The binder covers a patch of the co-chaperonin GroES where strands bearing small and branched hydrophobic side chains meet loops rich in glutamate and lysine.

Target sequence: MNIRPLGDRVVVKMVETEETTKSGIVLPGSAKEKPQVAEVVAVGPGTVVDGKEVKMEVKVGDKVIISKYAGTEVKFDGQEYTILRQNDILAVVE

The binder is a nanobody, and its starting sequence is: QVQLVESGGGLAKPGGSLRLSCVATGTPSYIYSMGWYRQAPGKDRELVAEIILPGGTSYADSVKGRFTISRDDAKNAVYLQMSDLKSEDTAVYYCNIEVIYISKNTYGLEDYWGQGTRVTVSS

A model of the two together, with the target as the first chain:
């Protein structure tokens, strides 16, 4: 892959849900949004904001939960990626 | 093996308070949502309250303003503070968690349920 993220940006590819996902019982009053899960494919070098270094806390291969509708979609070499700011990453799924 | 350990149920008088606790153990992959459901005699199980990432909370209309849900991610715990209890709150309360699991190039969700804790509100 030849996308090199700058600053605190991270390149991810979305992870699809399983077609046979084990989901909970759908009960009256429950309205759950599905998580947005992605895999980190490239990590920027970090940046400086207001004189303070922003270090990258994720690595290539990490599975992460991201903010809904976060980032910018790009297509490269027939594959879709999303470019995010690190702040759009909510958690690493270990 | 995931285990949910529930506590805090019991007998209360109308207007009283109870605090339910549920702790998940057994190294769950990643807990996406935590919540409480209840089932009264002769009725269907219903959602009481839930917390999901990224920080959304939901309450049944019947408990809004009286119940408060919270979670402690460091302890994998979810709590339900029940105040101003009413006889209609009498039910078995179930803890539920939903975890994310990663499978090759996909992800899935798996539900876990507690055994239930009884709450009885009577004069």
């Amino acid at each position: 892959m030849n996308i090199r993220p700058l600053g605190d940006r991270v390149v991810v590819k979305m992870v699809e849900t399983e077609e046979t996902t084990k989901s909970g019982i759908v009960l009256p009053g429950s309205a759950k949004e599905k998580p947005q899960v992605a895999e980190v494919v490239a990590v920027g070098p970090g940046t400086v904001v207001d004189g303070k270094e922003v270090k990258m806390e994720v690595k290539v291969g990490d599975k992460v939960i991201i903010s809904k509708y976060a980032g910018t979609e790009v297509k490269f070499d027939g594959q879709e990626y999303t470019i995010l700011r690190q702040n759009d990453i909510l958690a690493v799924v270990e | 093996q995931v285990q949910l350990v529930e506590s805090g149920g019991g007998l209360a008088k109308p207007g009283g308070s109870l605090r339910l606790s549920c702790v998940a153990t057994g190294t769950p992959s990643y807990i996406y949502s935590m919540g409480w459901y209840r089932q009264a005699p002769g009725k269907d199980r219903e959602l009481v309250a839930e917390i999901i990432l990224p920080g959304g909370t939901s309450y049944a209309d019947s408990v809004k303003g009286r119940f408060t849900i919270s979670r402690d991610d460091a302890k994998n715990a979810v709590y339900l503070q029940m105040s101003d209890l009413k006889s209609e709150d009498t039910a078995v309360y179930y803890c539920n968690i939903e975890v994310i699991y990663i499978s090759k190039n996909t992800y899935g969700l798996e539900d876990y349920w507690g055994q239930g804790t009884r709450v009885t509100v009577s004069s």

Residues are numbered sequentially along each chain, not by an antibody scheme. Every structure and binding outcome here comes from computation rather than experiment.

At the start, the binder's CDR3 loop runs alongside target residues Val15 to Glu18, its CDR1 reaches target Pro35 and Ile65, and its framework rests against target Leu27. Each step mutates the baseline, meaning the best design so far, and is judged against it.

Q: What's the predicted binding verdict on Ile102 to Leu together with Thr106 to Phe, both in CDR3?

A: Unfavorable: weaker predicted binding. In the baseline, Ile102 touches target Lys63 and Val93, while Thr106 lies along target Glu16, Thr17 and Glu18. The variant cannot be placed reliably on the target, so its contacts are unknown, and this step cannot separate the two mutations.

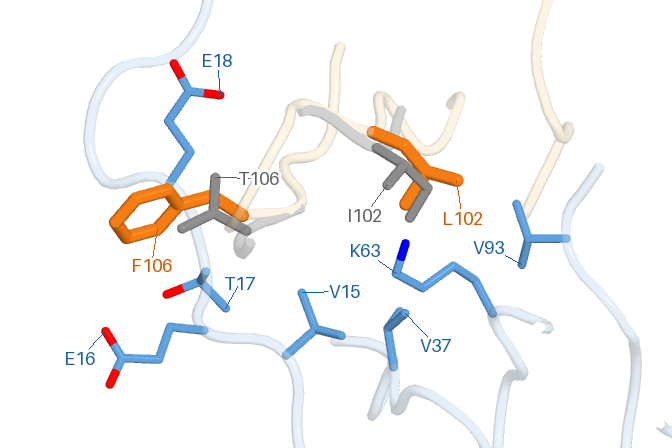
Ile102 to Leu and Thr106 to Phe near target Glu16, Glu18, Lys63 and Val93, with old side chains gray, new ones orange and target residues blue. Only one of the repeated predictions is pictured each time, with dashes for its possible hydrogen bonds; the text counts only contacts that most of the models share.

Q: Weaker or stronger in the model: the binder with Tyr107 to Met, in CDR3?

A: Far weaker, as modelled. Tyr107 nestles among target Val15, Glu16, Thr17, Pro35 and Val37, hydrogen bonds to the Pro35 backbone, and pairs its own backbone with target Glu16 and Glu18. Methionine yields no dependable complex, perhaps because a thin, flexible chain cannot replace a broad ring.

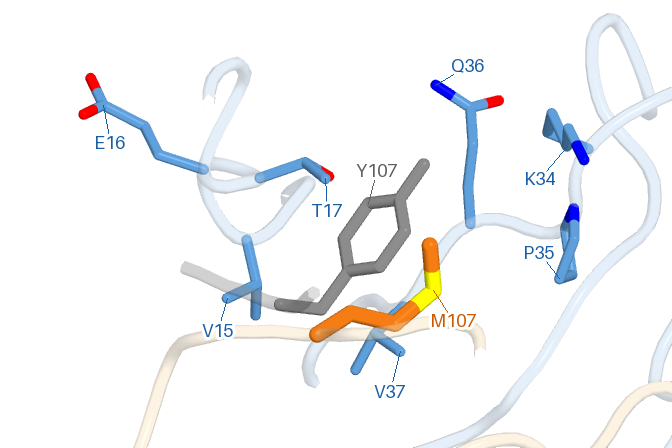
Tyr107 to Met, with target Val15, Thr17, Pro35 and Val37.

Q: Is the Tyr107 to Lys variant predicted to bind worse than the baseline?

A: Yes, far worse, and its position on the target is again uncertain. Lysine gives up the ring and would bring a charge close to target Val15, Pro35 and Val37, which probably suits those nonpolar residues poorly.

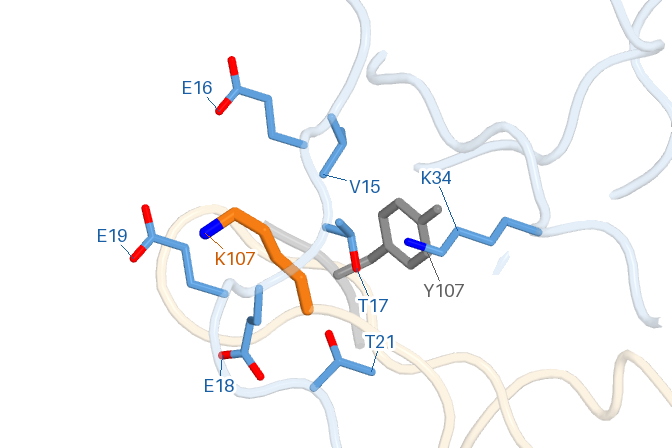
Tyr107 to Lys, overlaid on the earlier design's pose, beside target Val15 to Glu19, Thr21 and Lys34.

Q: Does Tyr32 to Trp, in CDR1, leave predicted binding better or worse than the baseline's?

A: Better, so Trp32 joins the baseline. Like tyrosine, it hydrogen bonds to the backbone of target Glu33 and lies against Glu33, Lys34 and Pro35. Binder Glu50 loses its packing against target Lys32. The larger ring may cover the same patch more fully, but the contacts alone do not explain the gain.

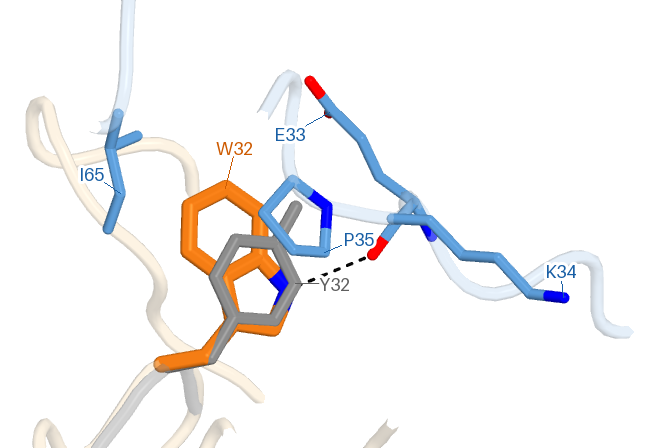
Tyr32 to Trp, with target Glu33, Lys34, Pro35 and Ile65.

Q: What's the binding verdict on Tyr107 to Trp?

A: Favorable: stronger predicted binding, and Trp107 is carried forward. The backbone pairing with target Glu16 and Glu18 survives. The hydrogen bonds to target Thr17 and Pro35 give way to bonds with Gln36 and the Val15 backbone, and packing extends to Gln36. Binder Tyr30 also gains contact with target Val92 and Val93, and binder Trp32 with target Leu90, though binder Tyr101 loses its bond to target Glu18. A broader ring plausibly fits better between the target's loop and strand.

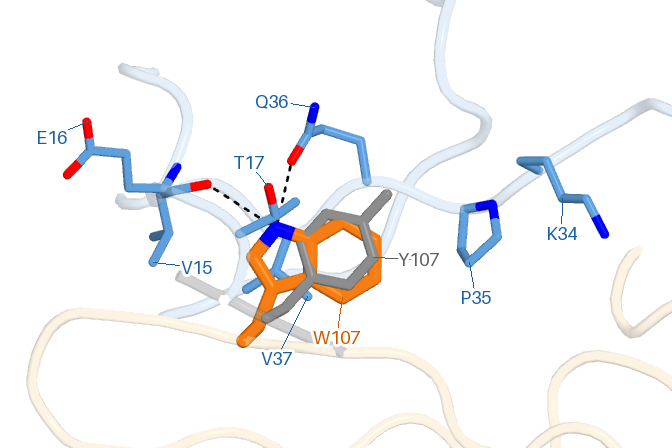
Tyr107 to Trp, with target Val15 to Thr17 and Lys34 to Val37.

Q: Weaker or stronger: the binder with Asn105 to His, in CDR3?

A: Neither, by prediction, so Asn105 stays. Both side chains only graze target Val15 and Glu16. Binder Tyr30 loses its contacts with target Ala91 and Val92 at no evident cost.

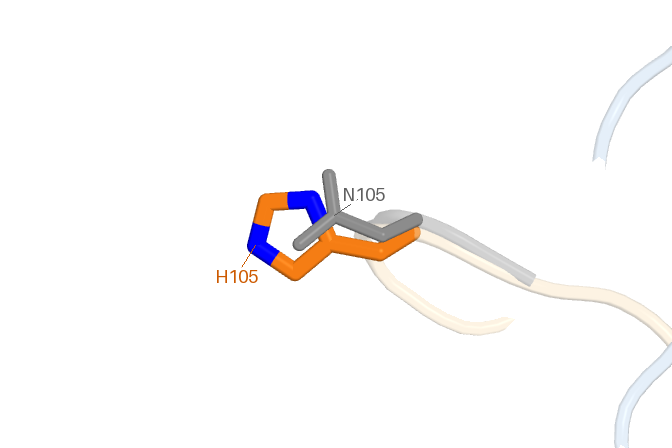
Asn105 to His, with no target residue near enough to be drawn.

Q: Is the Thr106 to Val variant expected to bind worse than the baseline?

A: Yes, far worse. In this baseline Thr106 hydrogen bonds to target Glu18. Valine has nearly the same shape and still touches target Glu16 and Glu18, but lacks the hydroxyl for that bond. Binder Trp107 also loses its bond to target Gln36. The hydroxyl seems important beside this acidic loop, and a restored bond from binder Tyr101 to target Glu18 does not compensate.

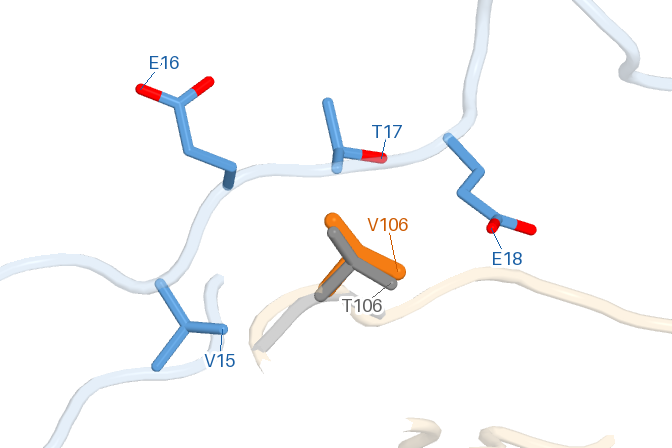
Thr106 to Val, with target Val15, Glu16, Thr17 and Glu18.

Q: Does Ile102 to Leu, on its own, leave the binder better or worse at binding?

A: Worse, according to the prediction. Ile102 now sits against target Val37 and Val93; leucine keeps Val93 but trades Val37 for target Lys63. The bond from binder Trp107 to target Gln36 disappears too. Moving the side chain's branch point probably spoils the fit against the valines.

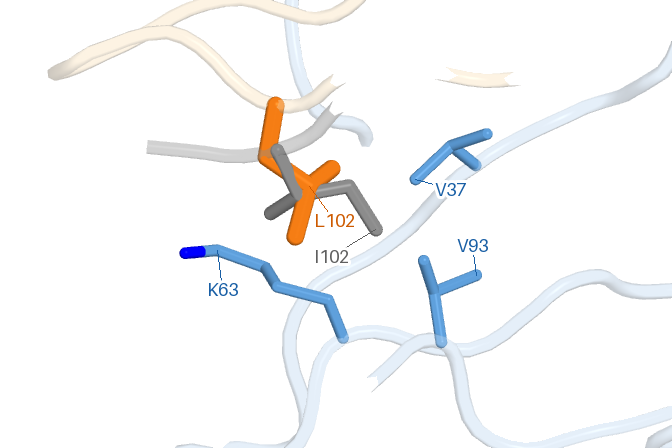
Ile102 to Leu, with target Val37, Lys63 and Val93.

Q: What's the verdict on Trp107 to Ala?

A: Unfavorable: much weaker predicted binding. Alanine retains the backbone pairing with target Glu16 and Glu18 and still touches Val37, but loses the contacts with target Val15, Thr17, Pro35 and Gln36. Backbone pairing appears insufficient without a side chain to fill the space.

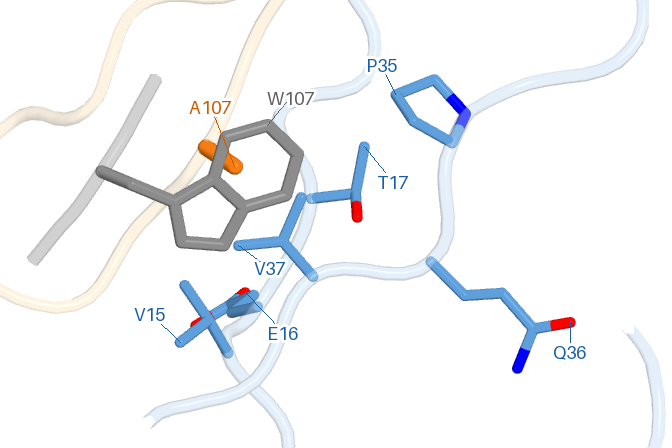
Trp107 to Ala, with target Val15, Thr17, Pro35, Gln36 and Val37.

Q: Weaker or stronger: the binder with Tyr101 to Phe, in CDR3?

A: Neither; computed binding is about equal, and Tyr101 remains. The tyrosine has no consistent target contact in this baseline, and phenylalanine merely brushes target Glu18, so the hydroxyl seems dispensable.

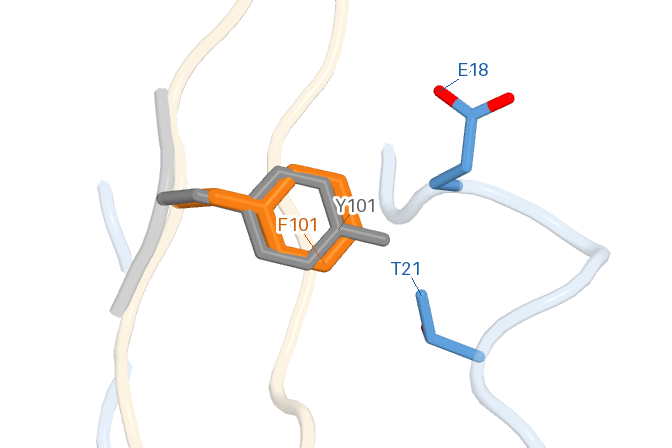
Tyr101 to Phe, with target Glu18 and Thr21.

Q: Is the Trp107 to Asn variant predicted to bind worse than the baseline?

A: Yes, by a wide margin, and no trustworthy bound arrangement emerges. Asparagine can form hydrogen bonds, but is presumably too small and polar to span target Val15, Pro35 and Val37 as tryptophan does.

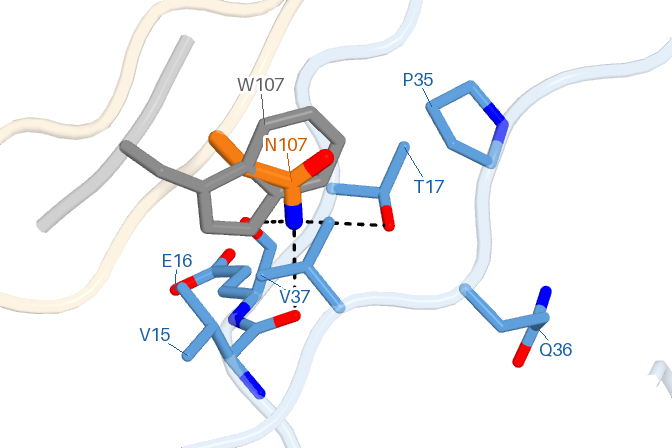
Trp107 to Asn, with target Val15 to Thr17 and Pro35 to Val37.

Q: Does Tyr30 to Val, in CDR1, leave binding better or worse?

A: Neither; modelled binding looks about equal, and the baseline keeps Tyr30. Valine still touches target Ile65 and Val93 while giving up target Ala91 and the bond to the Val92 backbone. A modest hydrophobic side chain may be enough here.

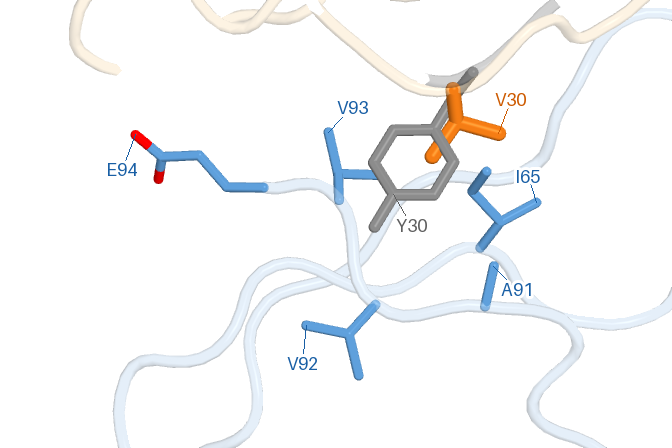
Tyr30 to Val, with target Ile65, Ala91, Val92 and Val93.

Q: What's the binding verdict on Ser103 to Tyr, in CDR3?

A: Unfavorable: weaker predicted binding. Serine only skims target Glu18 and Lys63, and tyrosine finds no lasting partner. Binder Tyr101 regains its bond to target Glu18, but binder Thr106 and Trp107 lose theirs to target Glu18 and Gln36, respectively. The added bulk may unsettle neighbors in the loop.

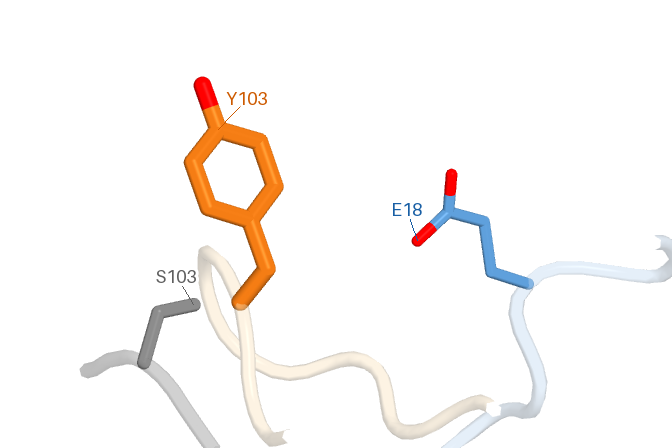
Ser103 to Tyr, with target Glu18.

Q: Weaker or stronger: the binder with Trp107 to His?

A: Much weaker, by prediction. Histidine keeps the backbone pairing and hydrogen bonds to target Thr17 and the backbones of Val15, Glu16 and Pro35. However, it loses the packing against target Pro35 and Gln36, along with the Gln36 bond. Polar contacts apparently cannot make up for a smaller ring.

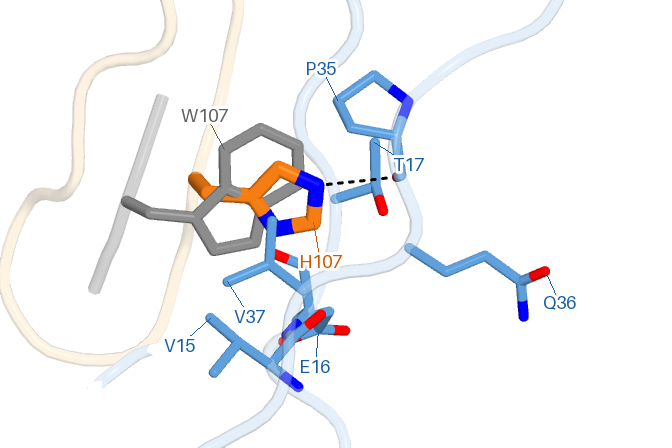
Trp107 to His, with target Val15, Glu16, Thr17, Pro35 and Gln36.

Q: Is the variant with Trp32 to Phe in CDR1 and Ser58 to Met in CDR2 expected to bind worse than the baseline?

A: Yes, far worse, with no reliable placement on the target. In the baseline, Trp32 contacts target Glu33, Lys34, Pro35 and Leu90, whereas Ser58 hardly reaches target Ala31. Phenylalanine lacks the side-chain donor that tyrosine and tryptophan can offer the Glu33 backbone. That is a plausible cause, but neither mutation is tested alone.

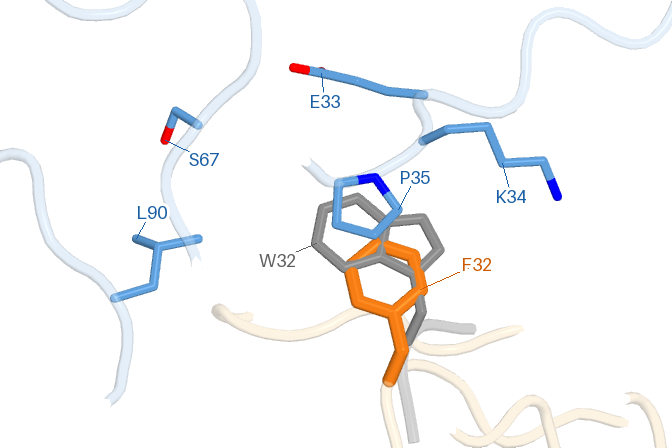
Trp32 to Phe, with target Glu33, Lys34, Pro35 and Leu90.

Q: Do Gly108 to Arg and Asp111 to Leu, both in CDR3, leave predicted binding better or worse?

A: Better, and both enter the baseline. Gly108 has no stable contact, whereas arginine lies against target Glu18, a suitable neighbor by charge, although no salt bridge is seen. Asp111 only grazes target Ser23, whereas leucine meets the hydrophobic target Leu27. Binder Tyr37 also gains a bond to the backbone of target Pro28, while binder Glu98 loses a salt bridge to target Lys34. Either mutation, or both, could account for the gain.

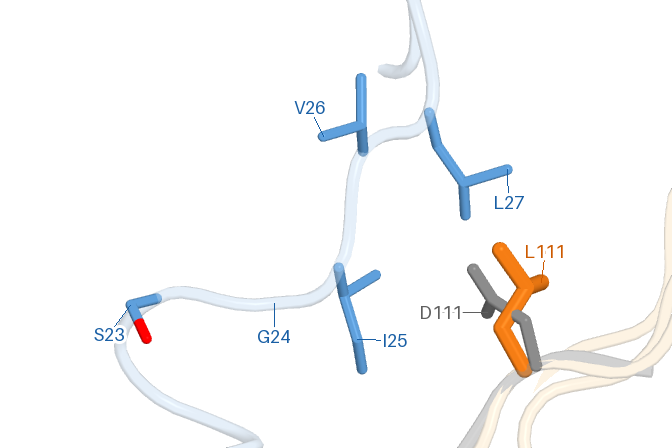
Asp111 to Leu, with target Ser23 to Leu27.

Q: What's the verdict on Glu110 to Asp, in CDR3?

A: Indifferent: no real change in predicted binding, so Glu110 stays. Glutamate has no regular partner in this baseline, and aspartate just brushes target Ile25, which binder Leu111 now also touches. The length of this acidic side chain seems to matter little.

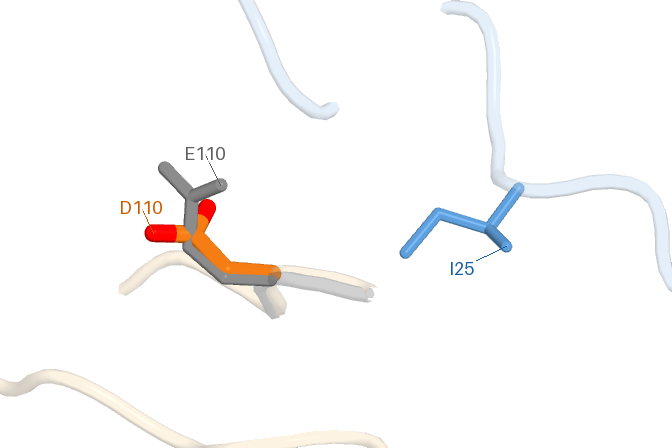
Glu110 to Asp, with target Ile25.

Q: Weaker or stronger: the binder with Tyr30 to Phe?

A: Neither, as modelled, and Tyr30 is retained. Both rings rest on target Ile65 and Ala91, suggesting, as valine does, that this position needs no hydroxyl.

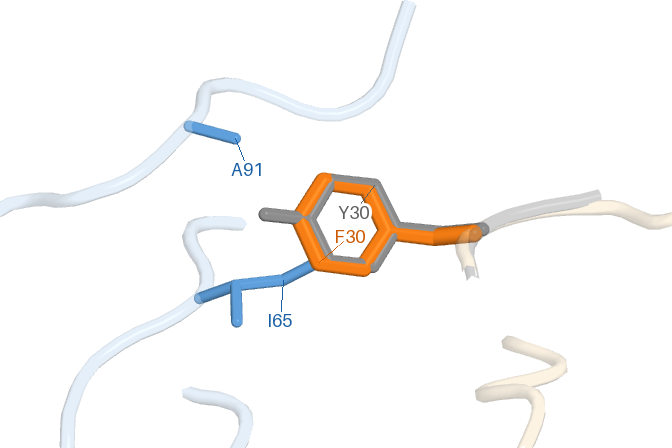
Tyr30 to Phe, with target Ile65 and Ala91.

The best design overall carries Tyr32 to Trp, Tyr107 to Trp, Gly108 to Arg and Asp111 to Leu. It is predicted to bind far better than the start, with a confidently modelled interface.

Final sequence: QVQLVESGGGLAKPGGSLRLSCVATGTPSYIWSMGWYRQAPGKDRELVAEIILPGGTSYADSVKGRFTISRDDAKNAVYLQMSDLKSEDTAVYYCNIEVIYISKNTWRLELYWGQGTRVTVSS

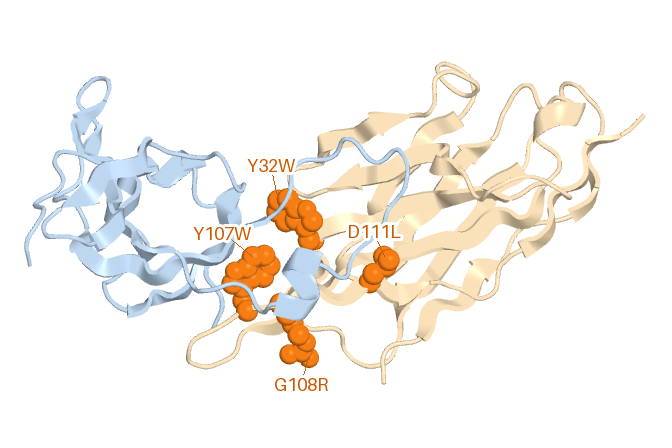
The whole final complex, with the target pale blue, the binder pale orange and side chains that differ from the start as orange spheres.

The predictions favor, above all, a large aromatic side chain at binder position 107, between target Val15 to Thr17 and Pro35 to Val37. Tryptophan beats tyrosine, while methionine, lysine, alanine, asparagine and histidine are all to be avoided. They also favor tryptophan at binder position 32, bonded to the backbone of target Glu33; threonine at 106, with its hydroxyl toward target Glu18; and isoleucine at 102, against target Val37 and Val93. Binder Arg108 and Leu111 are favored as a pair, facing target Glu18 and Leu27.

Binder positions 30, 101, 105 and 110 tolerate the substitutions tried without predicted gain. The predictions argue against valine at 106, leucine at 102, bulky tyrosine at 103, and the combination of Phe32 with Met58. In the models, this target prefers broad rings that can also donate a hydrogen bond, set in a binder whose CDR3 backbone pairs with the target's acidic loop.